# How a nanobody meets a DUF6883 domain

The starting design is a 125-residue nanobody that sits with all three binding loops against its target, a DUF6883 domain-containing protein from Cupriavidus. Every structure here is computed, and every effect comes from assessing a predicted interface rather than from an experiment.

The target sequence: MTLGGDKSSSVGFDTSNLESKLSGYLLVAAHPQNQTKANWFSQALGFDRSNWRDLASQLRFDPATAVATKTTQYGQTYEQVIPITGANGKTINTTFVFMKDNSGTVRFVTGIPTKK

The starting nanobody: QVQLVESGGGSVQAGGSLRLSCAASGSLFSIEAMGWFRQAPGKEREGVAALDFAESKTYYANSVKGRFTVSLDNAKNTVYLQMNSLKPEDTALYYCAANRYMVGDDLEARTVDYWGQGTQVTVSA

This is the structural model for those sequences.
């Protein structure tokens, strides 16, 4: 299975926002509101802006195992625990948040660092 | 594992000002939004103002736009609510709130991950 040629159906979500979310926010240590999340991904898994694709290629939304969390007027959020293998060779079960909007489209929202 | 402690509530005459503070502690590295809700007697808790850290946006209820300003001091992990031109209808118990991620553009009490204890604001005519 190749992730580079597939649409959202092969990974379970629409990946069109993934570059902006990962390289523009989640993995950006200089971002004024995201410094501590970015530091965790760098220190725990060795991810930063330069290798965001290595994280992106591991993201999947599986409705059979995702946990529904918040219901809003815009749709339903889910938390998905994914064993992520970092650039440093470590594998850590990491929680990611997805949103299924009212049209049924699932998009990436953010990652939730694990401390300790 | 996030604790929110509000302060700055009190009594003031209509037209006056107050500044509320919410000091956050604990596992803050996962927080993506903070804000303020209020609940008047006999009413549902309603969103007042919020900061969305991921989008660098602020939100205000229509009833407080132009009078209230929400702000963040990152160094102190403290969110403020500057309340100017206060009216008797602003009388309520004010709660600080924090979310691990934003859901849509609106503040909804049902989506809040962490609540403070609340601080009373009373505005007399």
């Amino acid at each position: 299975m190749t992730l580079g040629g597939d649409k959202s159906s092969s990974v379970g979500f629409d990946t069109s926002n993934l570059e902006s979310k990962l390289s523009g926010y989640l993995l950006v240590a200089a971002h004024p509101q995201n410094q501590t999340k970015a530091n965790w991904f760098s220190q725990a898994l060795g991810f930063d802006r330069s290798n965001w694709r290595d994280l992106a290629s591991q993201l999947r939304f599986d409705p059979a195992t995702a946990v529904a969390t918040k219901t809003t007027q815009y749709g339903q959020t889910y938390e998905q625990v994914i064993p992520i293998t970092g650039a440093n060779g470590k594998t850590i079960n990491t929680t990611f948040v997805f949103m299924k909007d009212n049209s049924g489209t699932v998009r990436f929202v953010t990652g939730i660092p694990t401390k300790k | 594992q996030v604790q929110l402690v509000e302060s700055g509530g009190g009594s003031v005459q209509a037209g006056g000002s107050l500044r509320l503070s919410c000091a956050a502690s604990g596992s803050l590295f996962s927080i993506e939004a903070m804000g303020w809700f209020r609940q008047a007697p006999g009413k549902e808790r309603e969103g007042v103002a919020a900061l969305d850290f991921a989008e660098s946006k602020t939100y205000y209820a229509n009833s407080v736009k132009g009078r209230f300003t929400v702000s963040l001091d990152n160094a102190k992990n403290t969110v403020y609510l500057q309340m100017n031109s206060l009216k008797p209808e602003d009388t309520a118990l004010y709660y600080c709130a924090a979310n691990r991620y934003m859901v849509g553009d609106d503040l909804e009490a049902r989506t809040v991950d962490y609540w403070g204890q609340g601080t009373q604001v009373t505005v007399s005519a």

Residues are numbered sequentially along each chain, without an antibody numbering scheme.

The nanobody's CDR3 lies across the target's strands, placing Tyr101 among several side chains and forming salt bridges from Arg100 to target Glu79 and from Asp113 to target Lys70. In CDR1, Glu32 pairs with target Lys37. CDR2 meets the target's Lys21, Tyr25 and Gln33. Each variant is made from, and compared with, the best design so far.

## CDR3 and CDR1

Is Arg100→Met with Glu108→Ser harmful or helpful? Very harmful, the prediction suggests. The binder's Arg100 normally pairs with target Glu79 and leans on Ile112, while its Glu108 rests against target Thr72. The variant cannot be placed reliably on the target. Methionine has no charge to offer Glu79, a plausible cause, though the two mutations are not separated here.

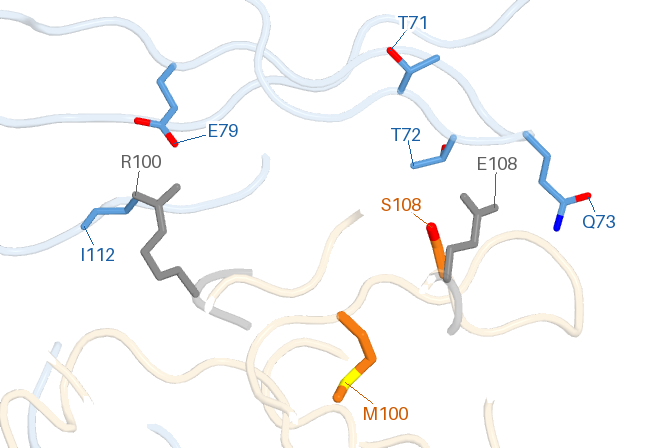
Arg100→Met and Glu108→Ser laid onto the earlier design's pose near target Thr72, Glu79 and Ile112, with old side chains gray, new ones orange and target residues blue. Each close-up shows one of several predicted models, with close polar atoms joined by dashes; only those that persist from model to model count as bonds in the text.

How does Phe29→Leu affect the bound state? Its predicted stability is about the same. This CDR1 phenylalanine touches the target's Thr36, Pro113 and Lys115, and leucine keeps the first two. The aromatic ring's extra reach seems to add little, and the starting design stays in place.

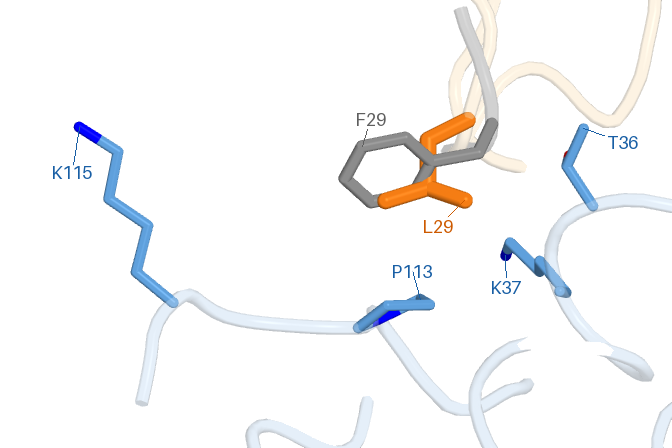
Phe29→Leu beside target Thr36, Pro113 and Lys115.

Would you call Tyr101→Val beneficial, detrimental or neutral? Detrimental, as modelled. The binder's tyrosine hydrogen-bonds to target Thr69 and nestles among Lys70, Thr77, Val97, Val109 and Thr110. With valine, no dependable pose emerges. A short, branched side chain probably cannot span this patch, and it has no hydroxyl for hydrogen bonding.

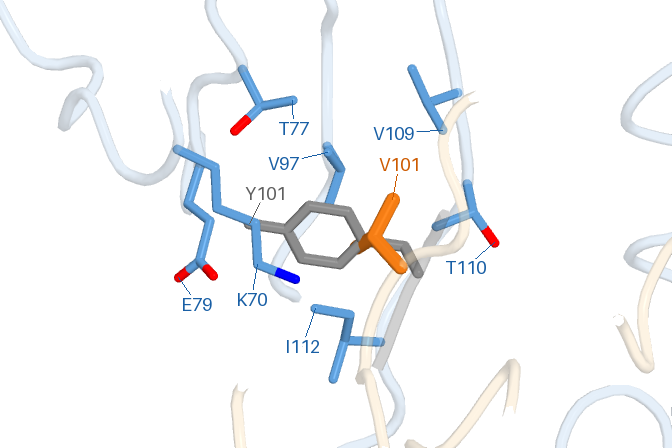
Tyr101→Val among target Lys70, Thr77, Val97, Val109 and Thr110.

What do Arg100→Leu and Val103→Pro together do to binding? They are predicted to weaken it sharply, leaving the pose uncertain. Leucine, like methionine, cannot make a salt bridge to target Glu79. Proline replaces a valine that lies against target Thr72, and it also restricts the CDR3 backbone. Either change could be responsible.

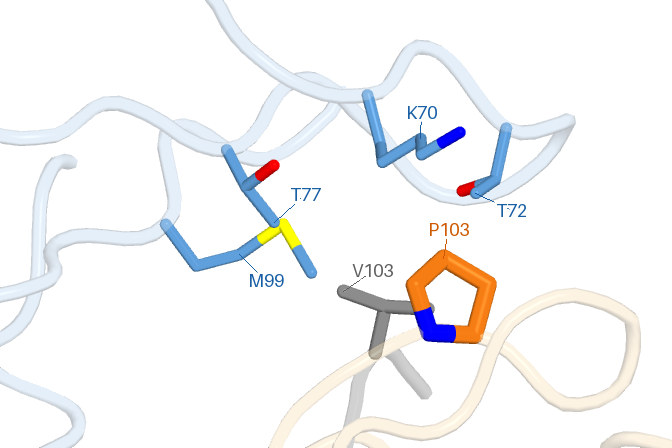
Val103→Pro near target Lys70, Thr72, Thr77 and Met99.

## Around target Tyr25 and Tyr74

Does Glu32→Gly with Asp105→Glu affect binding? It seems to: predicted binding weakens. The binder's Glu32 forms a salt bridge with target Lys37, hydrogen-bonds to Thr110 and lies against Tyr25. Glycine retains only a faint contact with Lys37. Binder position 105 grazes target Tyr74 both before and after, so the missing glutamate at 32 is the likelier cause, although it is not tested alone.

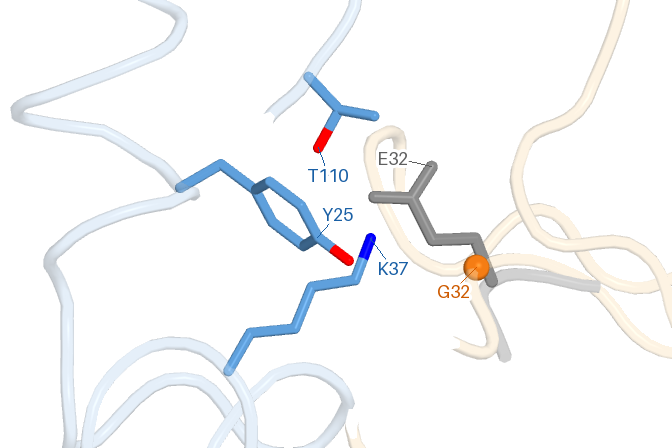
Glu32→Gly facing target Tyr25, Lys37 and Thr110.

Does Phe53→Ser hurt or help? Neither, going by the prediction. The CDR2 phenylalanine rests on target Gln33, whereas serine makes no lasting contact. Losing a whole ring at so little cost suggests that this contact contributes only modestly.

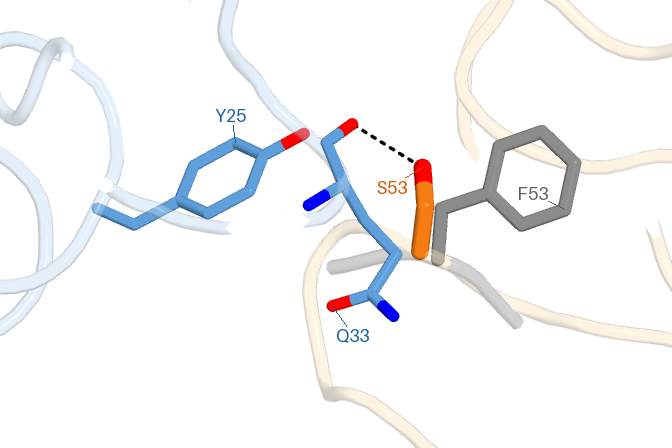
Phe53→Ser near target Tyr25 and Gln33.

What happens to the bound state with Phe29→Glu and Glu108→Ser? It is essentially unaltered in the model. Glutamate at binder position 29 still reaches target Thr36 and Pro113, as leucine does, while Ser108 lets go of target Thr72. Both positions look tolerant, which points further toward Arg100→Met as the trouble in the earlier pairing with Glu108→Ser.

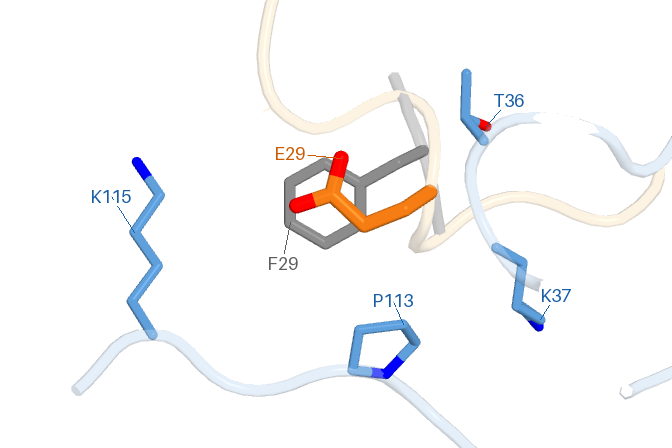
Phe29→Glu beside target Thr36, Lys37, Pro113 and Lys115.

Where does Gly104→Ser fall: beneficial, detrimental or neutral? It is predicted to be neutral. The CDR3 glycine only brushes target Tyr74, and serine settles more fully against it. There is evidently room for a small side chain, but the added contact brings no clear advantage.

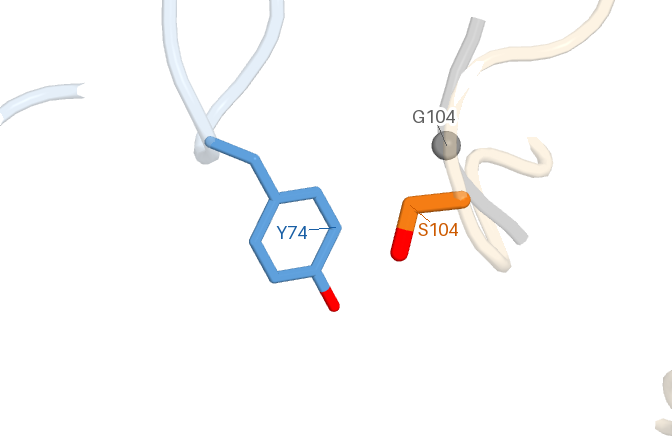
Gly104→Ser next to target Tyr74.

What does Asp106→His do to binding? Nothing notable; predicted binding holds steady. The binder's aspartate hydrogen-bonds to target Gln73 and Tyr74, and histidine keeps neither bond. Elsewhere, binder Glu32 fits less closely against target Thr110. Hydrogen bonds to a loop may be worth little when water can replace them. None of the mutations up to this point is carried forward.

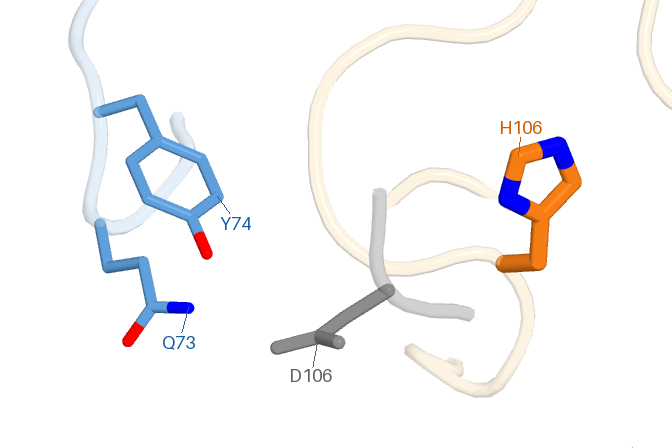
Asp106→His near target Gln73 and Tyr74.

## CDR2, CDR1 and the base of CDR3

Does Phe53→Trp change how the nanobody binds? Apparently so: predicted binding improves. Tryptophan keeps the contact with target Gln33 and extends to Tyr25. The binder's Asn74 also settles against target Pro32 and its Val103 against target Val109, while its Phe29 leaves target Lys115. Since serine here costs little, the gain may come from the larger ring reaching surface that phenylalanine leaves unused. This becomes the best design so far.

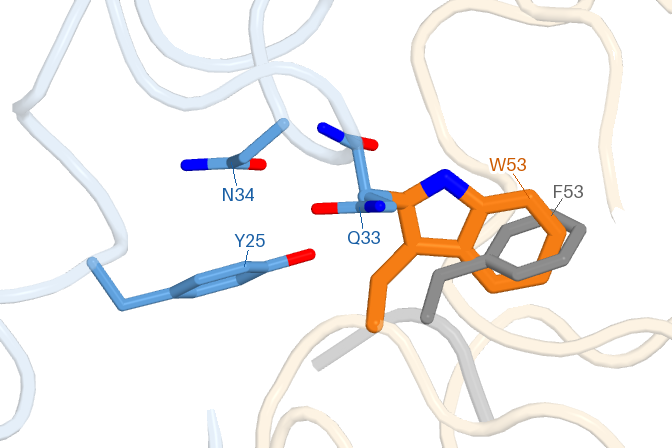
Phe53→Trp beside target Tyr25, Gln33 and Asn34.

Is Asn99→Gly harmful or helpful? Severely harmful, according to the model, which no longer finds a trustworthy pose. The binder's Asn99 only skims target Lys70, so its contacts do not explain the loss. Glycine may loosen the base of CDR3, just ahead of Arg100 and Tyr101.

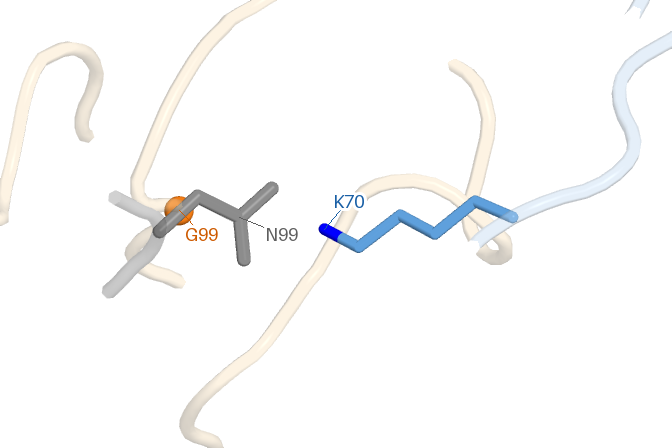
Asn99→Gly near target Lys70.

How does the bound state respond to Ser30→Asn? It is predicted to be stabilised. The CDR1 serine makes only glancing contact with target Lys37, Ile112 and Pro113. Asparagine lies against Ile112 and hydrogen-bonds to the backbone of Pro113, probably because its amide reaches farther than serine's hydroxyl. Neighbouring Phe29 gains contact with target Lys37 and Lys115, though binder Asn74 and Asp106 lose some with target Pro32 and Tyr74, respectively. Asn30 joins Trp53 in the best design so far.

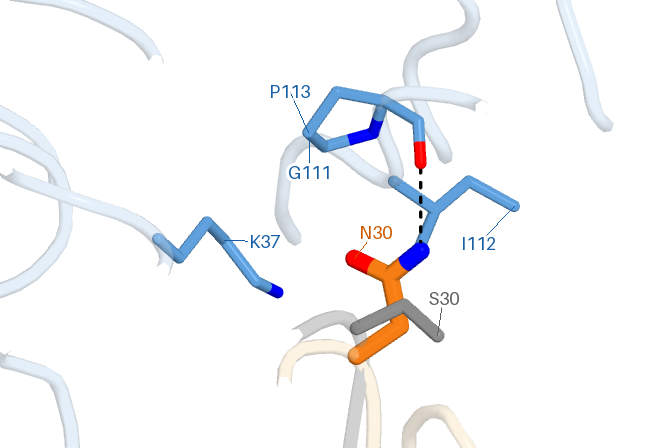
Ser30→Asn alongside target Lys37, Ile112 and Pro113.

## The target's strands and their flanks

Is Tyr101→Leu beneficial, detrimental or neutral? Strongly detrimental in the prediction, with no convincing placement of the binder. Leucine is larger than valine, but it too lacks the flat ring that fits among target Lys70, Thr77, Val97, Val109 and Thr110, and it cannot hydrogen-bond to Thr69. Hydrophobicity alone appears insufficient, though neither substitution distinguishes the value of the ring from that of its hydroxyl.

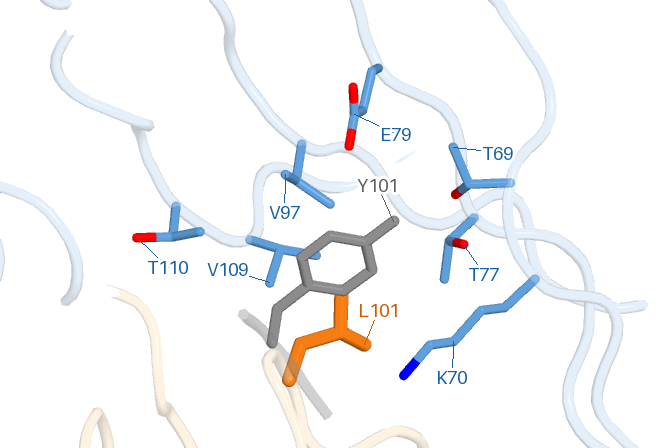
Tyr101→Leu among target Thr69, Lys70, Thr77, Val97 and Val109.

What does Asn99→Gly do to binding when paired with Asp113→Glu? Predicted binding drops steeply, and the pose is again unresolved. Both binder positions face target Lys70, Asn99 loosely and Asp113 through a salt bridge. Glutamate preserves the charge while lengthening the side chain. Because Asn99→Gly is so damaging alone, this variant says little about Glu113, except that it provides no rescue.

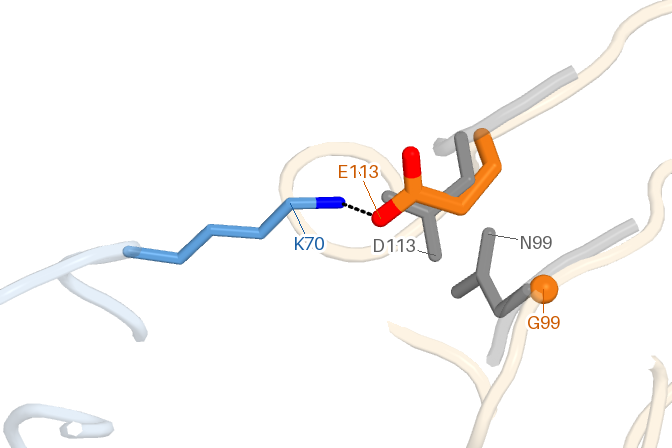
Asp113→Glu and Asn99→Gly around target Lys70.

Do Glu55→Asp and Asp105→Tyr together affect binding? They seem to: predicted binding is much weaker. In CDR2, Glu55 forms a salt bridge with target Lys21, which the shorter aspartate fails to keep. In CDR3, Tyr105 loses even the light touch that aspartate has on target Tyr74. The binder's Trp53 also parts from target Tyr25, and its Val103 from target Val109. The lost salt bridge is a reasonable suspect, but the bulky tyrosine could contribute too.

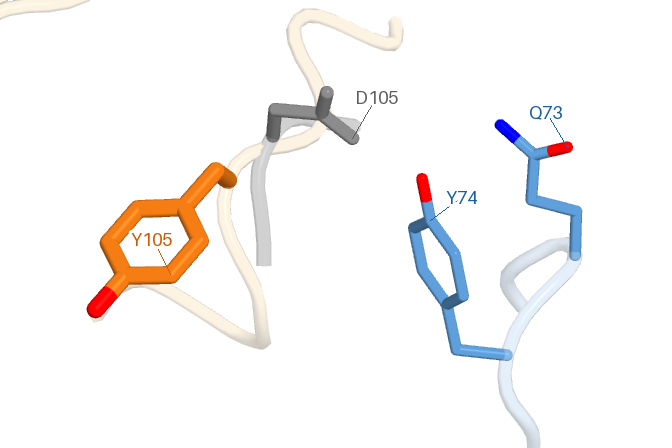
Asp105→Tyr near target Gln73 and Tyr74.

Does Arg100→Lys with Thr111→Ser help or hurt? Neither, the model suggests, and the pair is not kept. Lysine holds only a marginal contact with target Glu79 in place of the salt bridge. Ser111 fits less snugly against target Lys70 but preserves the backbone hydrogen bond, which needs no particular side chain. Binder Val103 leaves target Thr77 and Val109, and it and Asp106 gain contact with target Tyr74. Given the variants with methionine and leucine at 100, a positive charge near Glu79 may matter more than a tight salt bridge.

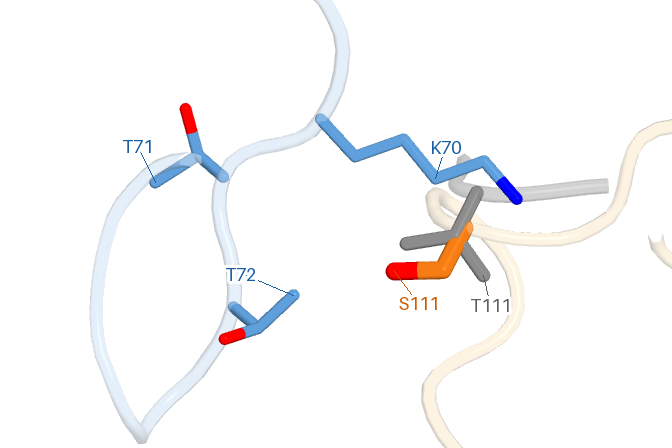
Thr111→Ser beside target Lys70, Thr71 and Thr72.

What is the impact of Asn99→Tyr and Val103→Ile on the bound state? It is stabilised, as modelled. Isoleucine keeps the contacts that valine now makes with target Thr72, Thr77, Met99 and Val109, and adds Tyr74. The binder's Tyr99, like asparagine, only grazes target Lys70. An extra carbon filling out the patch at 103 is the visible explanation, but tyrosine might also support the loop, so neither gets sole credit. Both enter the best design so far.

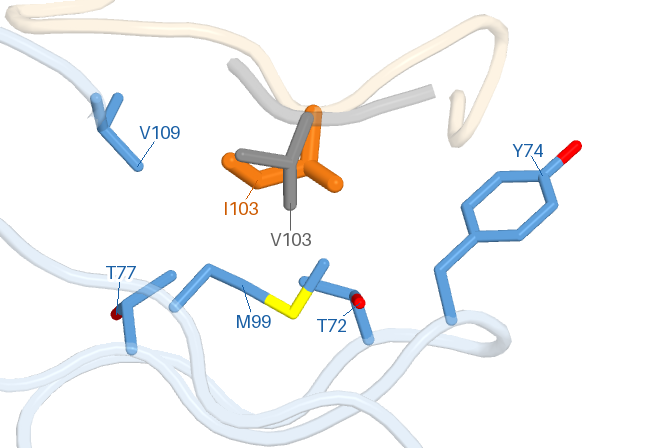
Val103→Ile among target Thr72, Tyr74, Thr77, Met99 and Val109.

Would Ala54→Ser count as beneficial, detrimental or neutral? Neutral, by prediction. Either small side chain at this CDR2 position sits against target Tyr25, and the added hydroxyl brings no new contact. Alanine stays.

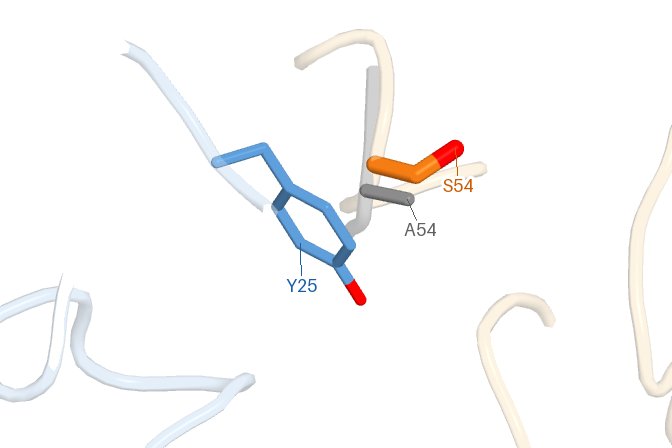
Ala54→Ser against target Tyr25.

## The whole interface

The best design overall carries Ser30→Asn, Phe53→Trp, Asn99→Tyr and Val103→Ile. It has a confidently modelled interface and is predicted to bind far better than the starting design.

Its sequence: QVQLVESGGGSVQAGGSLRLSCAASGSLFNIEAMGWFRQAPGKEREGVAALDWAESKTYYANSVKGRFTVSLDNAKNTVYLQMNSLKPEDTALYYCAAYRYMIGDDLEARTVDYWGQGTQVTVSA

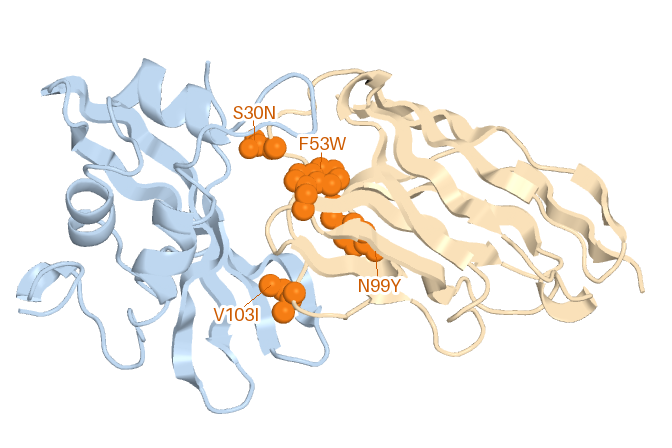
The final complex, with the target pale blue, the binder pale orange and side chains that differ from the start shown as orange spheres.

The predictions favor a CDR3 seated on the target's strands. Binder position 101 wants tyrosine, combining a broad ring with hydrogen bonding to target Thr69 and Thr77. Position 103 suits a branched hydrophobic side chain, with isoleucine reaching from target Tyr74 to Met99 and Val109.

Around that core, the favored design matches the target's charges: binder Arg100 with target Glu79, Glu32 with Lys37, Glu55 with Lys21, and Asp113 with Lys70. These binder positions are only changed alongside others, so their individual worth is uncertain. Single mutations do support an asparagine at binder position 30, reaching the backbone of target Pro113, and a tryptophan at 53 over target Gln33, although its contact with Tyr25 does not persist in the final model. Binder positions 29, 54, 104, 106 and 108 tolerate the substitutions tried.

The predictions argue most directly against glycine at binder position 99 and valine or leucine at 101. With less certainty, they also discourage removing the positive charge at 100, shortening the glutamates at 32 and 55, and introducing proline at 103 or tyrosine at 105.